# Tuning a nanobody against a ParB/Sulfiredoxin domain protein

The target, a ParB/Sulfiredoxin domain-containing protein from Microbacteriaceae: MLWHPDPAAHDYDAAASYLALTIRAKDARRIADRLRAAKSTSFKAKDILRASALPLLPRDNPDVAKQLGRIAVGEPLSPCLIVRGDLAGGRPAQIADGYHRVCASNYIDEDADIPVRIVGL

The starting nanobody: QVQLVESGGGLVQAGDSLRLSCAASGLTFSTSNSGWFRQAPGREREFVASINRSGKTLYGTDSVKGRFAISRDNAKNTMYLQMNSLKPEDTAVYYCAAAIFYGPRSAKQYWGQGTQVTVSS

Folding the sequences together gives this model.
Amino acid sequence: MLWHPDPAAHDYDAAASYLALTIRAKDARRIADRLRAAKSTSFKAKDILRASALPLLPRDNPDVAKQLGRIAVGEPLSPCLIVRGDLAGGRPAQIADGYHRVCASNYIDEDADIPVRIVGL
Amino acid sequence: QVQLVESGGGLVQAGDSLRLSCAASGLTFSTSNSGWFRQAPGREREFVASINRSGKTLYGTDSVKGRFAISRDNAKNTMYLQMNSLKPEDTAVYYCAAAIFYGPRSAKQYWGQGTQVTVSS
Repeated sequence: MLWHPDPAAHDYDAAASYLALTIRAKDARRIADRLRAAKSTSFKAKDILRASALPLLPRDNPDVAKQLGRIAVGEPLSPCLIVRGDLAGGRPAQIADGYHRVCASNYIDEDADIPVRIVGL
Repeated sequence: QVQLVESGGGLVQAGDSLRLSCAASGLTFSTSNSGWFRQAPGREREFVASINRSGKTLYGTDSVKGRFAISRDNAKNTMYLQMNSLKPEDTAVYYCAAAIFYGPRSAKQYWGQGTQVTVSS
């Protein structure tokens, strides 16, 4: 699997739009700005799904299938954007951008390191 | 020059089998990621199956996985798609594709011209 070194500019806008469904738009924008400034790190696909309490979407999901096709022909994937969960508070991590890419990567190798940018709420 | 040439398409009845072949020149399948895509009229191109450098296979949907099998003959530098239990919904132009990696973040994609598969009910 090939990954771009950095998310595209529009990925941060997509993350802000996703977060704005559950928090105020001003706060969602602030988190997206902090993600843009965050250092890159990595986590395993299986650990991201488990920490996010999200299911592995099936191969039949059209967006997962599209990512599998991209991987097959060496098209680089964009790194994922994550909001850190709160274990003491029972809040799971949020995949603000890249859920289908995490699922597709898991089908390739559940131990695959996925490049991410991650910040707290 | 890299060339990928598909063959083996045609008109068949539902329930029949076909084997598609993709012969390559200018690249070696054993050192590339390669696969099959298909496009039906009015639809987006969709991922069917792939085989990586180590021979690991991947399929786009569960219905294809149970009926189609991708394989590679390294001695002939040829990739195959065995299609069993064909259905009218499998009617499409089938494309062979390959990716050559030129570095940690770059790959070049190559595509065949396609071969028509038509499945009548």

Residues are numbered sequentially along each chain, without an antibody numbering scheme. Every structure and every effect on binding described here comes from calculation, not experiment.

The site centers on a helical stretch of the target that includes L68, G69, I71, A72 and V73. Nearby are I108, also in a helix, and loop residues L2, R59, D60, G74 and E75. At the start, the binder's framework residues F37 and F47 cover the helical stretch, CDR2 meets target L68 and I108, and CDR3 reaches target L2, P5, V73 and G74.

## 1. Positions 103 and 105

G to D at position 103 and R to N at position 105, both in CDR3, are together predicted to weaken binding. Position 103 has no lasting target contact with either residue. Binder R105 rests against target P5, whereas the shorter N105 only grazes target L2. The lost packing may matter, but so may giving up a flexible glycine. The starting sequence remains the working design.

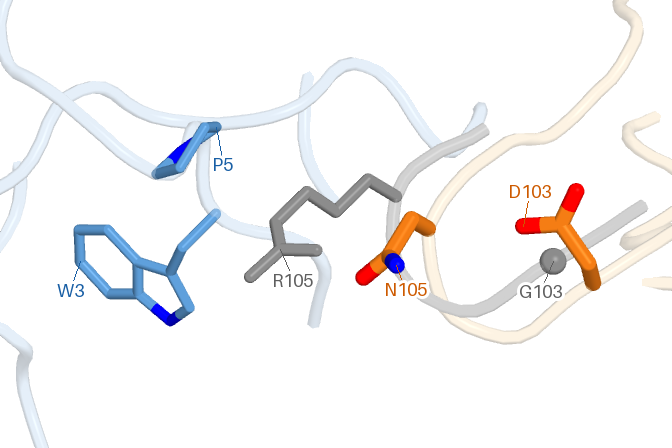
R to N at 105 and G to D at 103 near target W3 and P5, with old side chains in gray, new ones in orange and target residues in blue. Each close-up shows one of several predicted models, with close polar atoms joined by dashes; a bond that most other predictions lack is treated as absent in the text.

## 2. Position 50

S to L at position 50, in CDR2, is disfavored by the calculation. Serine hardly reaches target A72, and leucine packs against it, but a hydrogen bond involving the backbone disappears between binder D62 and target D60. In this setting, the added nonpolar contact may not pay for the disturbance elsewhere. The working design keeps serine.

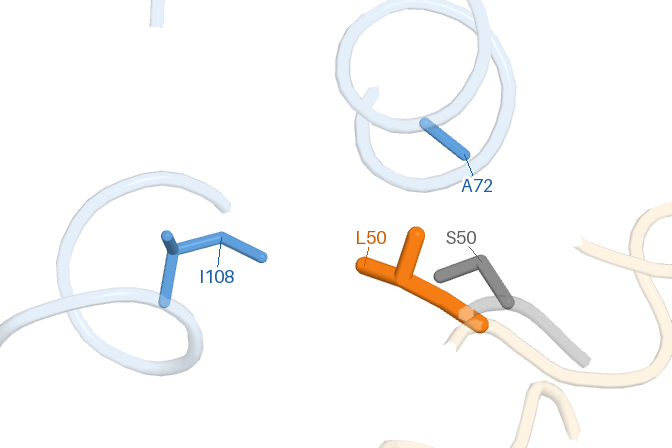
S to L at 50, with target A72 and I108.

## 3. Positions 59 and 99

Y to F at position 59 in CDR2, paired with A to L at position 99 in CDR3, comes out far behind in the prediction. Binder Y59 originally brushes target R59 and L68, while A99 sits against target V73. The variant has no reliable modelled pose, so its contacts are unknown. Leucine may be too large for alanine's spot, though the missing tyrosine hydroxyl cannot be ruled out. Both replacements are dropped.

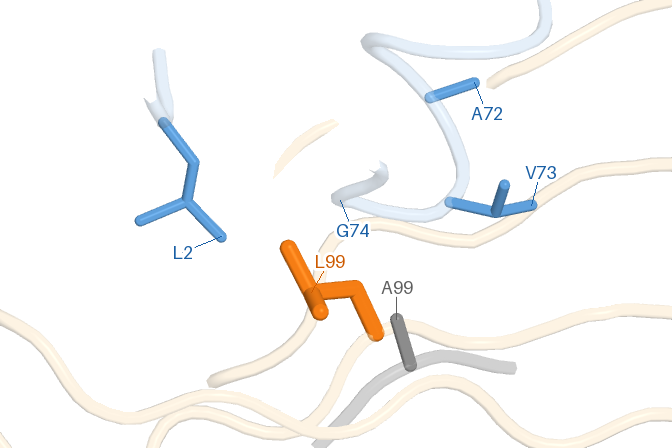
A to L at 99, with target L2, A72, V73 and G74.

## 4. Positions 101 and 105

Two CDR3 replacements, F to M at position 101 and R to E at position 105, are predicted to weaken binding sharply. Before the change, binder F101 lies against target L2 and G74, and R105 against target P5. Afterward, the binder cannot be placed with confidence. Losing the aromatic ring, reversing the charge, or both could be responsible, and neither replacement is kept.

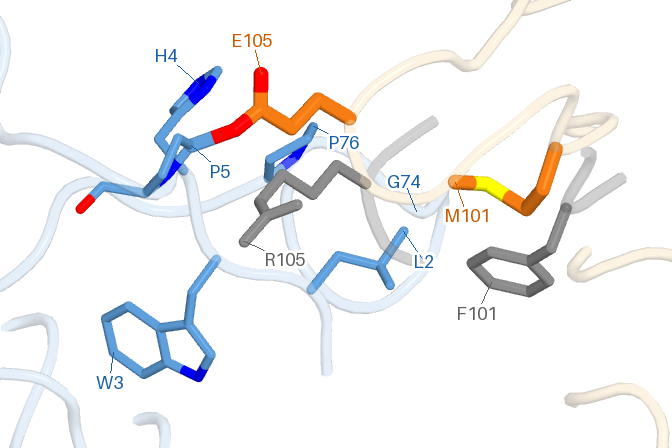
R to E at 105 and F to M at 101, with target L2, W3, H4, P5, G74 and P76.

## 5. Positions 58 and 100

L to V at position 58 in CDR2, with I to V at position 100 in CDR3, is favored by the calculation. Binder V58 keeps leucine's contacts with target L68 and I108, and position 100 makes no persistent contact before or after. A smaller hydrophobic side chain may fit this patch more comfortably, but the unchanged contacts do not explain the gain. Both valines enter the working design.

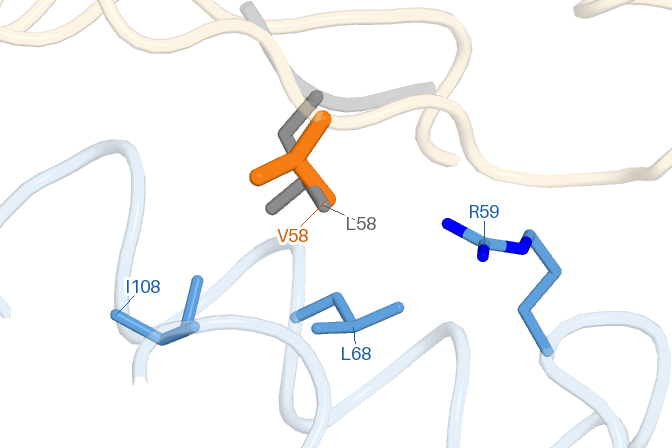
L to V at 58, with target R59, L68 and I108.

## 6. Positions 34 and 104

S to G at position 34 in CDR1 and P to T at position 104 in CDR3 come out ahead in the prediction. Position 34 loses its faint contact with target A72, and position 104 still only skims target L2. The new interaction is next door, where binder N33 forms a hydrogen bond to the backbone of target A72. Glycine may let CDR1 settle closer, although this step cannot separate the two replacements. Both are carried forward.

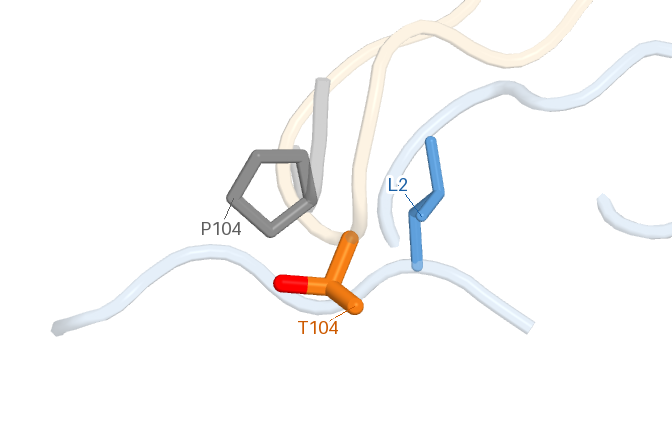
P to T at 104, with target L2.

## 7. Positions 58 and 104

V to T at position 58, combined with T to I at position 104, is strongly disfavored by the calculation. The binder adopts a different pose. T58 hydrogen-bonds to the backbone of target V73 instead of packing against target L68 and I108, and I104 loses threonine's slight touch on target L2. Threonine resembles valine in shape, so its hydroxyl may be a poor match for that nonpolar patch, though I104 could also contribute. The working design is unchanged.

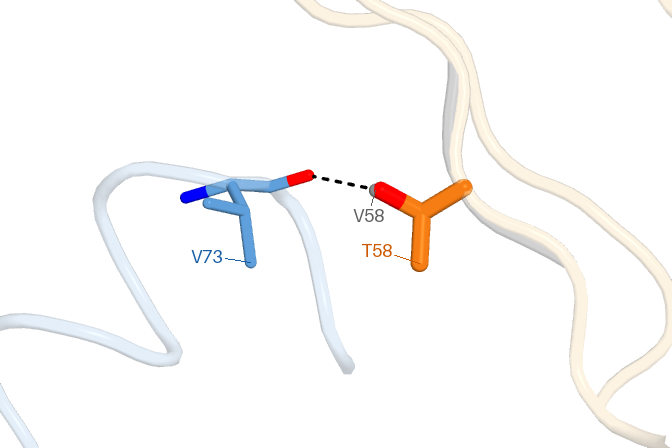
V to T at 58, with target V73 and the old binder superimposed on the new pose.

## 8. Position 50

S to L at position 50, now made on the updated working design, is predicted to strengthen binding. Serine contacts only target A72, while leucine bridges A72 and I108. Binder F37 gains contact with target A72, binder V58 reaches target Y107, and N33 moves its hydrogen bond to the backbone of target I71. Binder K56 gives up its packing on target I108, and the D62 hydrogen bond to target D60 is lost again.

This same replacement comes out behind in step 2. The four replacements adopted since then apparently let leucine join a more continuous hydrophobic surface, so a side chain's value depends on its surroundings. L50 joins the working design.

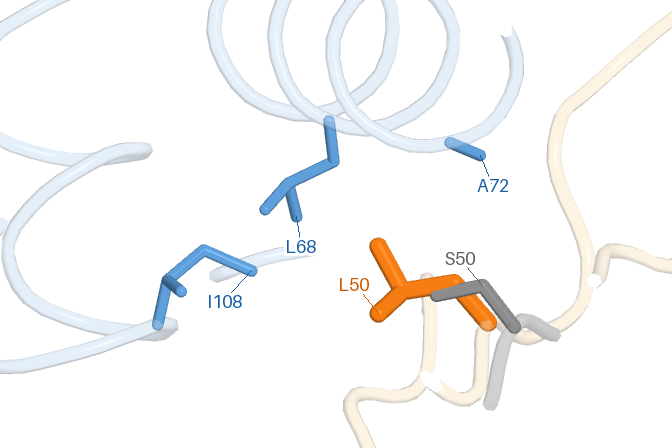
S to L at 50, with target L68, A72 and I108.

## 9. Positions 33 and 104

N to Y at position 33 in CDR1, along with T to I at position 104, comes out behind in the prediction. Tyrosine trades asparagine's hydrogen bond to the backbone of target I71 for one to the backbone of target M1, and packs against target I71 and A72. Position 104 stays marginally in touch with target L2, and binder F101 picks up target G74. The added contacts bring no predicted benefit, perhaps because the ring is too bulky here, but the cost cannot be assigned to one replacement. Neither is retained.

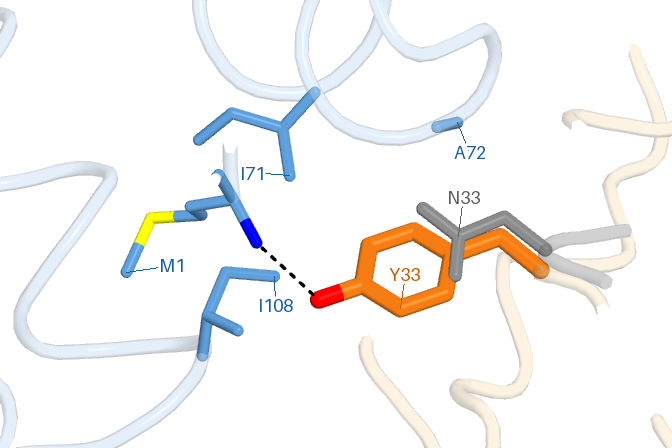
N to Y at 33, with target M1, I71, A72 and I108.

## 10. Positions 33 and 59

N to D at position 33 and Y to L at position 59 leave predicted binding about the same. D33 loses the hydrogen bond to target I71 and only brushes I71 and A72. Binder L59 loses a backbone hydrogen bond with target R59, and the backbone pairing of binder G60 with target D60 also goes. Binder K56 regains target I108, while binder D62 comes near the like-charged target D60. The contacts do not explain why so many losses cost so little. The working design stays as it is.

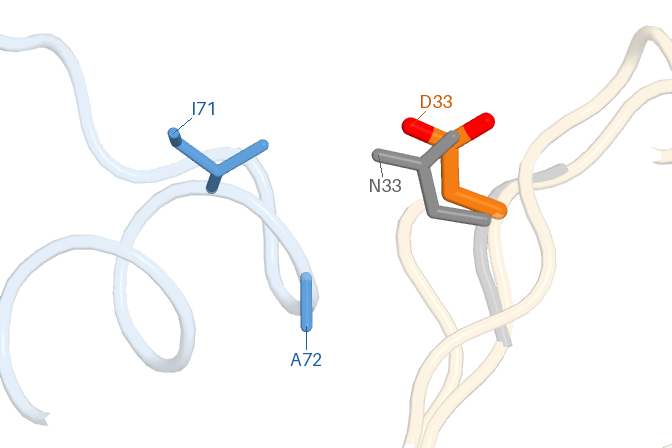
N to D at 33, with target I71 and A72.

## 11. Position 50

L to I at position 50 is disfavored by the calculation. Isoleucine keeps the contacts with target A72 and I108 and adds target I71, so lost packing partners are not the explanation. It branches closer to the backbone than leucine does, which may make the fit more awkward. Leucine stays.

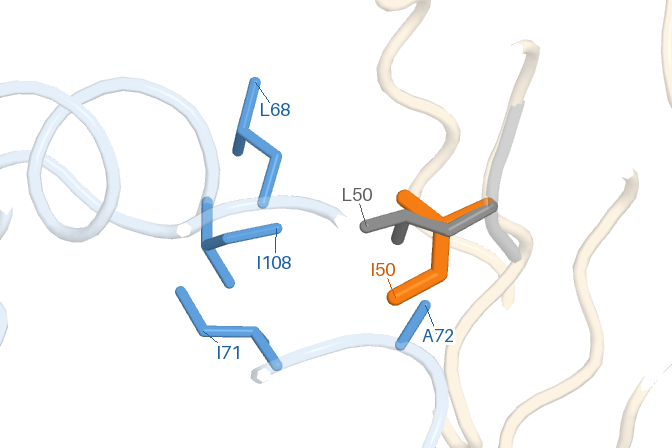
L to I at 50, with target L68, I71, A72 and I108.

## 12. Position 52

N to Y at position 52, in CDR2, is predicted to weaken binding greatly. Asparagine is only just within reach of target I108. Tyrosine packs against it, and binder K56 gains a hydrogen bond to its backbone. However, binder L50 loses target I108, V58 loses target Y107, and N33 loses its bond to target I71. The ring seems to win its contact by displacing its neighbors, and it is not adopted.

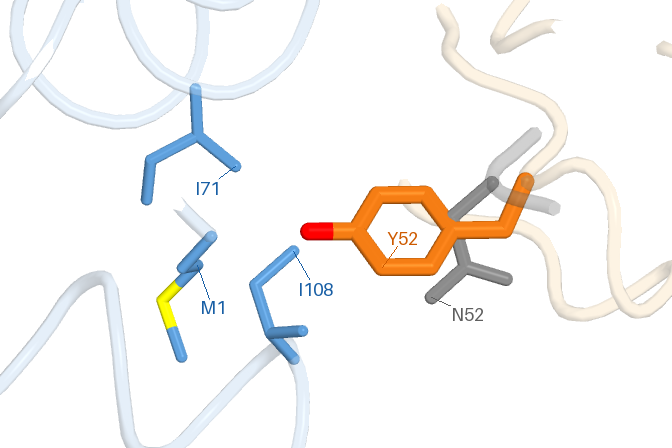
N to Y at 52, with target M1, I71 and I108.

## 13. Position 33

N to F at position 33 falls far behind in the prediction. Phenylalanine packs against target I71 and A72 but cannot make asparagine's side-chain hydrogen bond. Binder K56 gains packing and a hydrogen bond with target I108, and binder D62 approaches the like-charged target D60. Since the D33 variant loses the same bond with little net effect, a large nonpolar ring looks like the more likely problem. Asparagine remains.

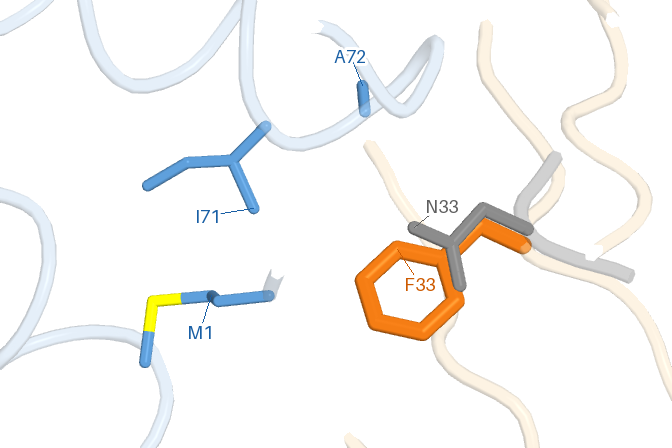
N to F at 33, with target M1, I71 and A72.

## 14. Positions 56 and 101

K to W at position 56 in CDR2, together with F to S at position 101, is heavily disfavored by the calculation. In the working design, K56 lightly touches target Y107 and I108, and F101 rests on target L2. No trustworthy pose emerges for the variant. Tryptophan may crowd the interface, and serine removes a hydrophobic contact. As in step 4, F101 changes alongside another residue, so its importance is only suggested. Both replacements are discarded.

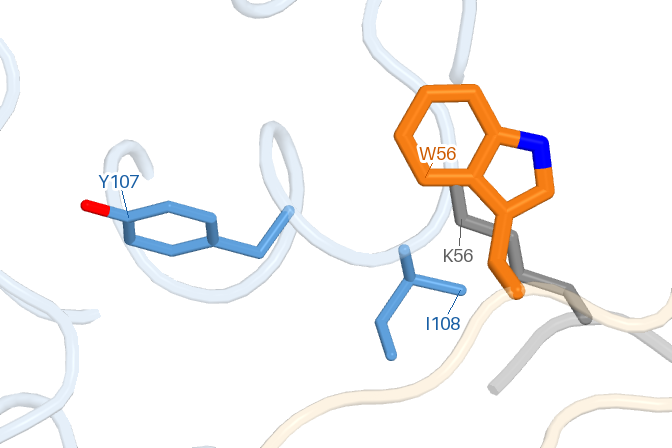
K to W at 56, with target Y107 and I108.

## 15. Position 58

V to L at position 58, a return to the starting residue, is predicted to weaken binding. Leucine still meets target Y107 and I108 but loses target L68. Binder F37 also loses target A72, while K56 gains packing on target I108. This single replacement supports the reading from step 5 that compact valine fits better, at least alongside L50. Valine is kept.

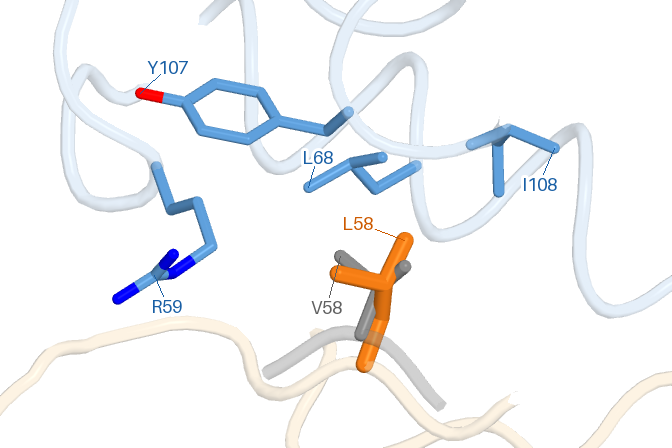
V to L at 58, with target R59, L68, Y107 and I108.

## What this target wants from a binder

The best design overall is the one from step 8: QVQLVESGGGLVQAGDSLRLSCAASGLTFSTSNGGWFRQAPGREREFVALINRSGKTVYGTDSVKGRFAISRDNAKNTMYLQMNSLKPEDTAVYYCAAAVFYGTRSAKQYWGQGTQVTVSS

It carries G34, L50, V58, V100 and T104. It comes out far ahead of the start in the prediction, with a confidently modelled interface.

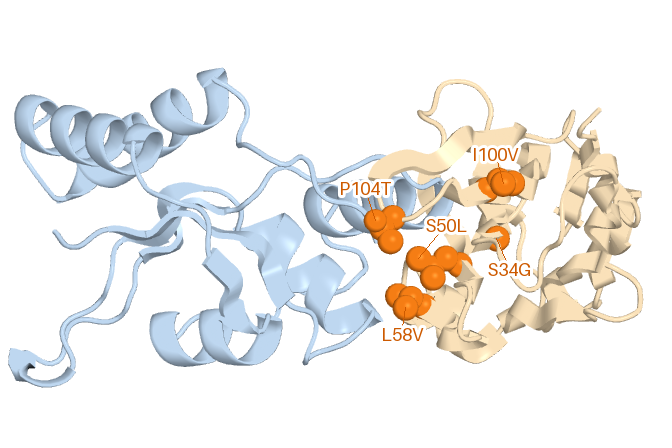
The whole final complex, with the target in pale blue, the binder in pale orange and side chains that differ from the start as orange spheres.

The predictions favor a closely fitted hydrophobic face. Binder framework residues F37, F47 and W111 together cover target L68, G69, A72 and V73, although none was varied. Leucine at 50 spans target A72 and I108 once the earlier replacements are in place, and valine at 58 meets target L68, Y107 and I108. In CDR3, small A99 against target V73 and aromatic F101 against target L2 look worth preserving, on the evidence of paired replacements only. G34 and T104 are likewise favored as a pair.

Polar contacts line the edges. Binder N33 bonds to the backbone of target I71, binder Y59 and G60 make backbone hydrogen bonds with target R59 and D60, binder D62 forms a salt bridge with target R59, and binder Q109 bonds to target E75. At 33, a small polar side chain appears to matter more than that particular bond.

The calculations argue against aromatic rings at 33 and 52, isoleucine at 50, and leucine or probably threonine at 58. They favor side chains that fit alongside their neighbors over those that simply touch more of the target.